Sixteen Variants of a Nanobody on a Small Helical Target

Our target is a DUF465 domain-containing protein, from a family named for a domain of unknown function.

Target sequence: MSFSPRMEETEVLRVKLEMLRREHRDLDEAIQALDARGTGDMLMIRRLKKQKLMLKDQIAAIADRILPDIIA

The site lies mostly on helices and mixes two characters. There is a charged stretch, with E11, R14, E18, R21, R25 and K56, and a greasy one, with I59, A60, A63, L67, I70 and I71. D64 sits beside the greasy part, and A72 ends the chain.

The binder is a nanobody, a single antibody domain that makes contact mainly through three loops, CDR1 to CDR3. Its residues are numbered straight along the chain, not by an antibody scheme.

Starting binder: QVQLVESGGRLVQTGGSLRLSCAASGDISDVDIMGWFRQAPGKEREFVAAILLEVDLTYYADSVAGRFTISRDNAKNTVALQMNSLKPEDTAIYYCAAFEISGGKDIDRYWGQGTQVTVSS

Predicted starting complex, target first:
């Protein structure tokens, strides 16, 4: 049986998924800290929330490709 | 390092509903994915549902899609599986699972003891 070239791609995608998930968590914490100050820049908070949603979309795309290998 | 305890399995009638719960404890800060698997007698363990905890993305086996819902409660350490429209083929031991994605090398996998679900025809 021939070696699947996607094994190495899957390992790279897992690293990227973990990096994106940590970035999403860090961004969520930053948003919470700005909200807690009560006088935060509303434009910055809105920009960060949009960036968080974009990260969620990226995370979903990668997870769809590798989740079966993670849970198999 | 991670301990999982399932609860809620019991005997139910075909067409009925049941909610399973899984509580995670121990060193759970790095758990990335939680999910449910099941094993019927004489069969291999099969995937049922999973949730990616940080973003609450959910995944289901085709055989349960539309009937089962995985969710996380307000605390990060508990997941639930709502099972509706149960069929006799859903009869199995249901296992909670947790997965830690380490930085590109190994995936750590943790399993609960299982809870029996029996669907009578």

Every structure and every result in this talk is computed; nothing here has been measured. Each variant is compared with the working design, the best binder so far.

1. The first edit is D106F, in CDR3. The binder's D106 has no steady contact with the target. Against the target, the D106F form is predicted to perform worse than the working design, which stays as it is. The model gives no dependable placement for F106, so the contacts don't explain the drop.

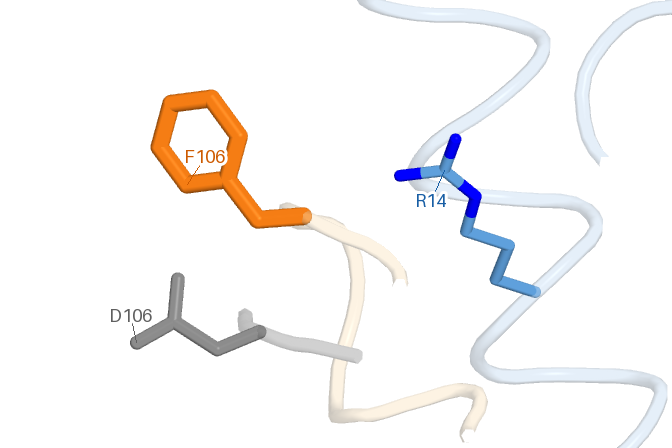
Close-up of D106F with target residue R14; the old side chain is gray, the new one orange and the target blue. Throughout, dashed lines are the polar contacts of just the one model drawn; the discussion ignores those that don't recur across predictions.

2. Next comes a pair, D32Y/Y59M. In CDR1, D32 forms a salt bridge with the target's R21; in CDR2, Y59 hydrogen-bonds to D64 and packs against L67. Relative to the working design, the pair is predicted to weaken the association with the target, so it is not kept. Neither new side chain is placed with confidence. Tyrosine has no negative charge to offer R21, which may matter, but the two edits can't be separated here.

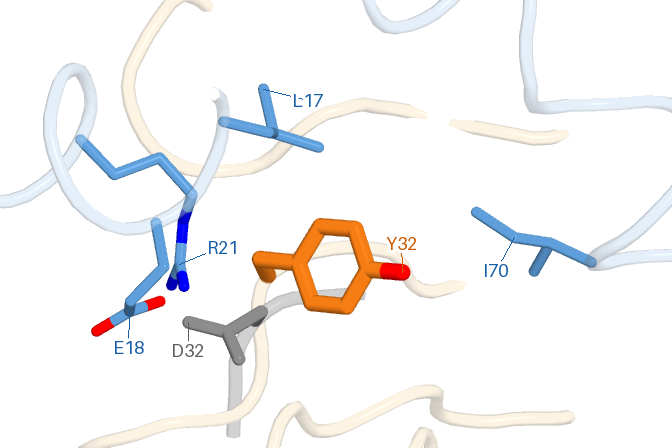
Close-up of D32Y with target residues L17, E18, R21 and I70.

3. Y59R changes that CDR2 position alone. The old tyrosine bonds to D64 and rests on L67. Swap in arginine and the binder ends up, by prediction, a weaker one; the working design stands. R59 has no reliable placement. Arginine's charge could in principle suit D64, so the likelier loss is the aromatic ring against L67.

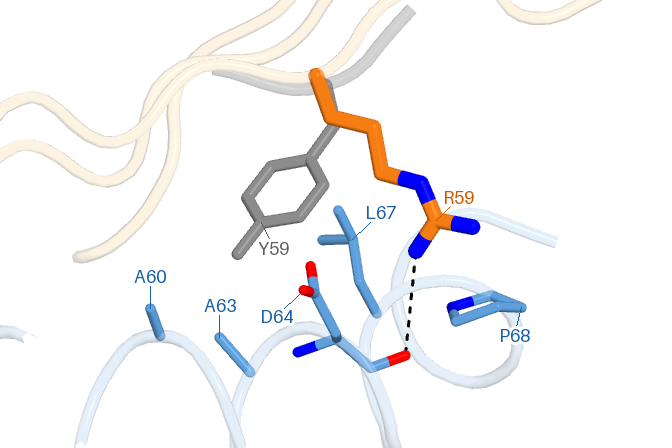
Close-up of Y59R with target residues A60, A63, D64, L67 and P68.

4. I107L is a quiet edit in CDR3, one greasy side chain for another. I107 packs against the target's R14 and I70. Against the target, the I107L form is expected to perform worse than the working design, and it is dropped. L107 can't be placed confidently. Size and polarity barely change, so the different branching may be what fits less well.

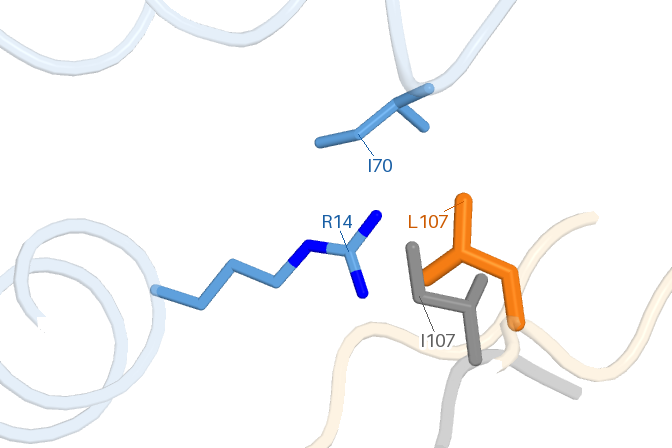
Close-up of I107L with target residues R14 and I70.

5. G103D/K105R is another CDR3 pair. G103 only grazes V15, while K105 uses its backbone to hydrogen-bond to R14. Relative to the working design, the pair is not predicted to alter the association with the target, and the working design is retained. D103 still grazes V15, and R105 keeps the backbone bond. That bond doesn't depend on the side chain, which may be why so little changes.

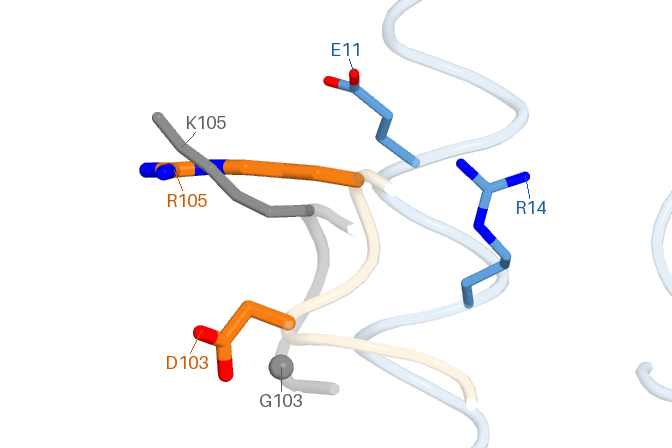
Close-up of G103D/K105R with target residues E11 and R14.

6. E54D shortens an acid in CDR2. E54 hydrogen-bonds to H24, packs on H24 and R25, and forms a salt bridge with R25. Swap in aspartate and the binder ends up a stronger one, by prediction. This edit is carried forward. D54 now forms salt bridges with both R21 and R25, though the H24 contacts go. The likely reason is that the same charge, on a shorter side chain, serves two arginines. Elsewhere, I101 gains a backbone hydrogen bond to R14.

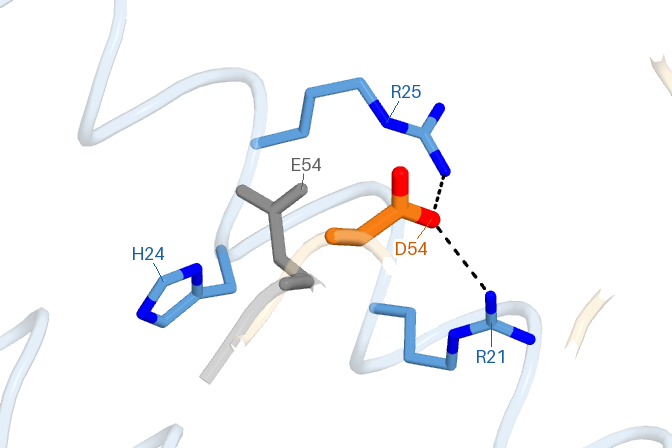
Close-up of E54D with target residues R21, H24 and R25.

7. F99K puts a charge into CDR3. F99 packs on I70 and I71. Against the target, the F99K form is predicted to perform far worse than the working design, which remains. K99 does hydrogen-bond to the backbone of I70, and R109 picks up bonds to the backbones of I71 and A72. Yet I33 loses its packing on I70, and Y59 its bond to D64. The new polar contacts probably don't repay the loss of a greasy ring.

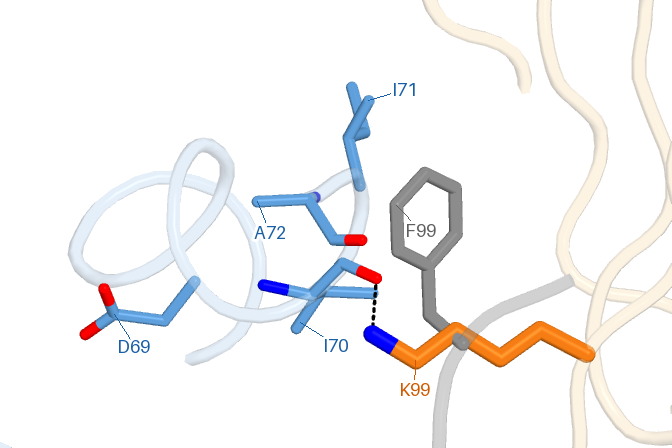
Close-up of F99K with target residues D69, I70, I71 and A72.

8. S102Q lengthens a polar side chain in CDR3. S102 hydrogen-bonds to E18. Relative to the working design, the edit is predicted to weaken the association with the target, and it is left behind. Q102 finds no steady contact, and the backbone bonds from V55 to K56 and from I101 to R14 also disappear. Glutamine can hydrogen-bond too, so its greater size is the likelier problem.

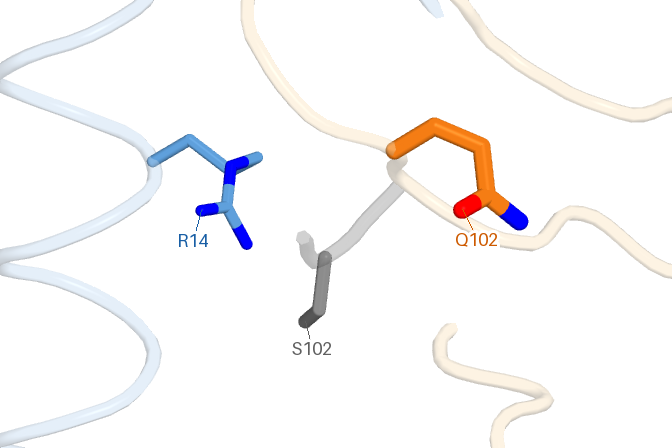
Close-up of S102Q with target residue R14, the old binder laid onto the new pose.

9. R109M removes a charge from CDR3. R109's side chain hydrogen-bonds to the backbones of D69 and I70. Swap in methionine and the binder is predicted to end up weaker, so the working design holds. M109 has no steady contact. Methionine can't replace arginine's hydrogen bonds, which plausibly accounts for the drop, although Y59 also loses its bond to D64.

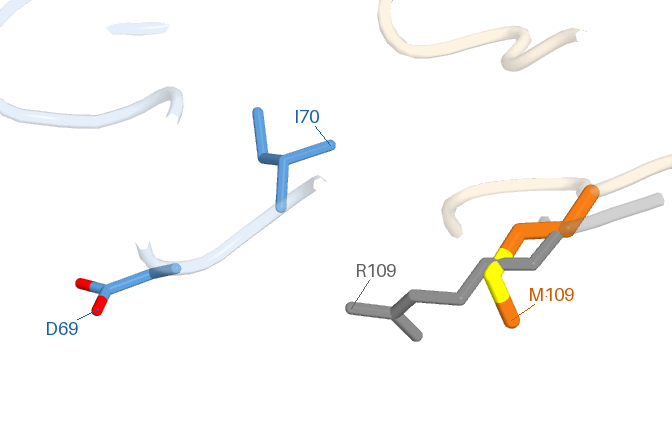
Close-up of R109M with target residues D69 and I70.

10. L57W brings a much larger side chain into CDR2. L57 packs on K56, I59 and A60. Against the target, the L57W form is modelled as performing far worse than the working design, which is unchanged. W57 gets no trustworthy placement. Tryptophan may simply be too big for the space leucine fills.

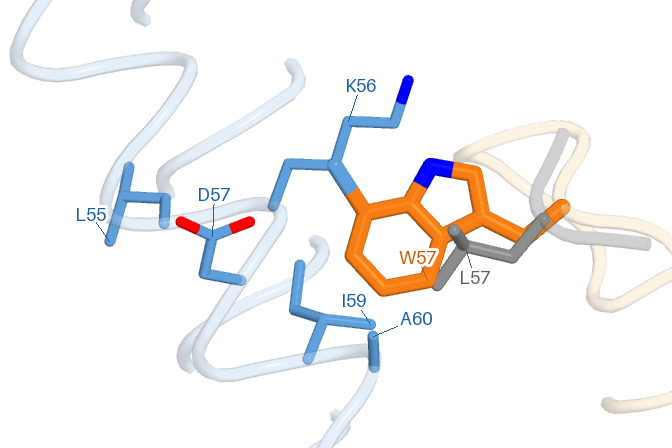
Close-up of L57W with target residues L55, K56, D57, I59 and A60.

11. F99M returns to the CDR3 phenylalanine, still packed on I70 and I71, and this time keeps the position greasy. Relative to the working design, the edit is predicted to weaken the association with the target, though not as severely as lysine did. It is not adopted. M99 packs on I70 but no longer on I71, and I101 loses its backbone bond to R14. Losing the flat aromatic ring is the likely cost.

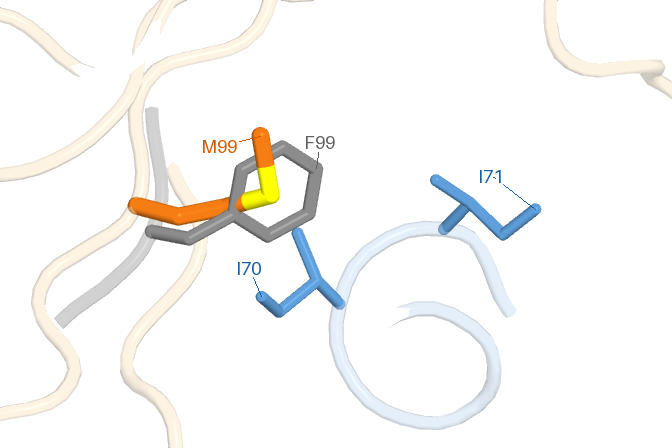
Close-up of F99M with target residues I70 and I71.

12. G103P/K105Q revisits two CDR3 positions together. In the current model G103 has no steady contact; K105 packs on E11 and bonds to R14 through its backbone. Swap in both and the binder ends up stronger, by prediction. Both edits are carried forward. P103 packs on R14, V15 and E18, while Q105 keeps the backbone bond but not the packing on E11. Proline's extra surface over glycine probably helps, but the pair shares the credit.

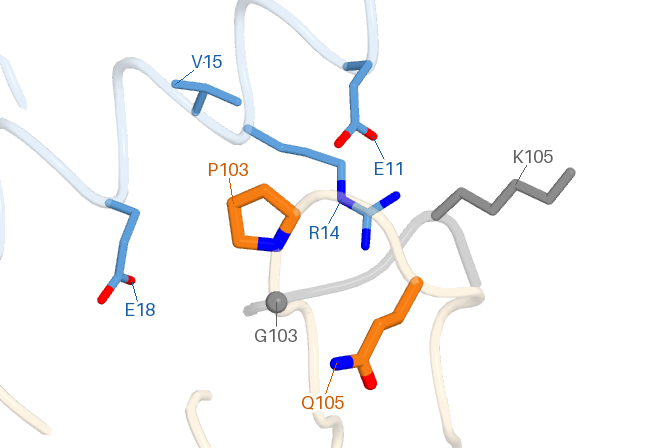
Close-up of G103P/K105Q with target residues E11, R14, V15 and E18, the old binder laid onto the new pose.

13. F99K/G104Y pairs the lysine seen earlier with a new CDR3 edit. F99 packs on I70 and I71; G104 bonds to E11 through its backbone. Against the target, the double form is predicted to perform far worse than the working design, which stays. K99 only brushes I70. Y104 packs on V15, but the bond to E11 is gone. Lysine alone fell as hard in the earlier background, so it may dominate, though G104Y isn't isolated.

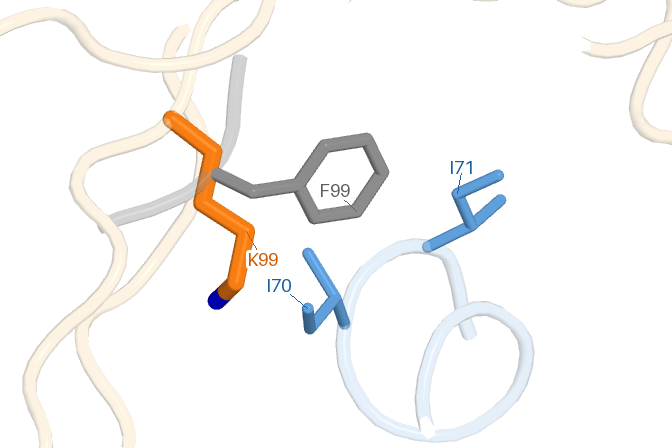
Close-up of F99K with target residues I70 and I71.

14. S102Q comes back in the new background, where S102 hydrogen-bonds to R14 through its backbone. Relative to the working design, the edit is predicted to weaken the association with the target, this time by a large margin, and it is set aside. Q102 has no steady contact, I101 loses its backbone bond to R14, and P103 loses its packing on R14 and V15. The bulkier side chain may disturb this tight stretch of loop.

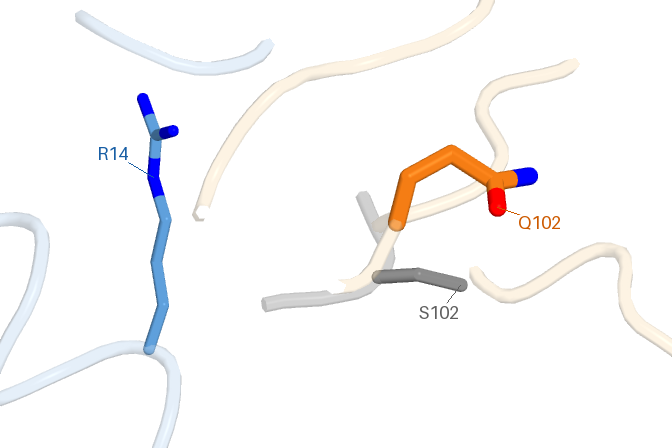
Close-up of S102Q with target residue R14.

15. F99K now stands alone in the new background, replacing a phenylalanine packed on I70 and I71. Swap it in and the binder is predicted to end up far weaker; the working design is kept. K99 bonds to the backbone of A72, and R109 reaches the backbones of I71 and A72. Against that, I33 no longer packs on I70, nor F37 on I71. Again, a charge seems a poor substitute for a greasy ring here.

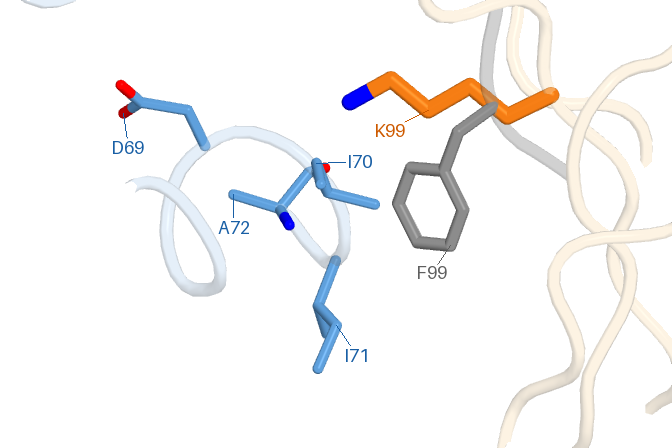
Close-up of F99K with target residues D69, I70, I71 and A72.

16. Y59W trades one aromatic for a larger one in CDR2. Y59 packs on L67 in the current model. Against the target, the Y59W form is predicted to perform better than the working design, and the edit is carried forward. W59 packs on both A63 and L67 and hydrogen-bonds to D64. A wider ring that can still hydrogen-bond plausibly suits this mixed spot.

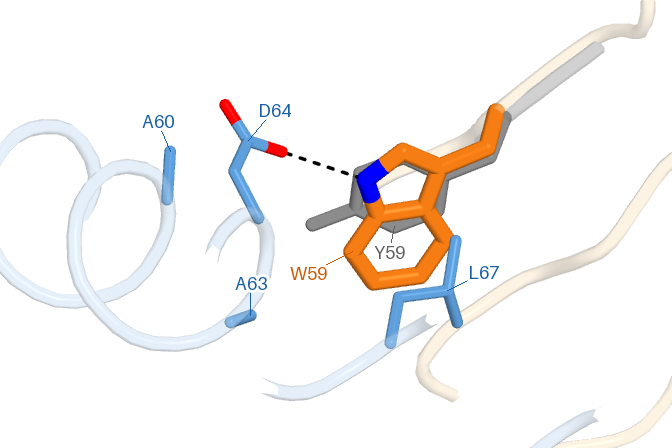
Close-up of Y59W with target residues A60, A63, D64 and L67.

That last variant is the overall best. It carries E54D, G103P/K105Q and Y59W, and is predicted to bind far better than the starting binder, with moderate confidence in the modelled interface.

Final binder: QVQLVESGGRLVQTGGSLRLSCAASGDISDVDIMGWFRQAPGKEREFVAAILLDVDLTWYADSVAGRFTISRDNAKNTVALQMNSLKPEDTAIYYCAAFEISPGQDIDRYWGQGTQVTVSS

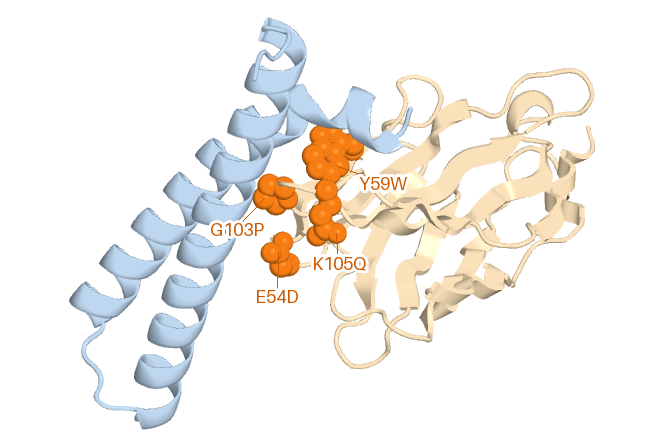
The whole final complex, target pale blue and binder pale orange, with the side chains that differ from the start as orange spheres.

So what does this target want from a binder? The predictions favor a greasy, aromatic anchor at position 99, against I70 and I71; methionine costs something there, and lysine costs a lot. Position 59 wants an aromatic that also hydrogen-bonds, with tryptophan ahead of tyrosine over A63, D64 and L67. Position 57 favors leucine over tryptophan, and 107 isoleucine over leucine.

Around the target's arginines, the predictions favor a short acid at 54. An acid at 32 also pairs with R21, but its only test came with a second edit, so its worth is less certain. At 109, arginine's bonds to the backbone near I70 look worth keeping.

In the loop from 102 to 105, small serine is favored over glutamine at 102, and proline at 103 looks useful alongside glutamine at 105, though that pair was never split. What to avoid is a charge buried against I70 and I71, or bulk where the loops sit close. D106 is also best left alone, for reasons the contacts don't show.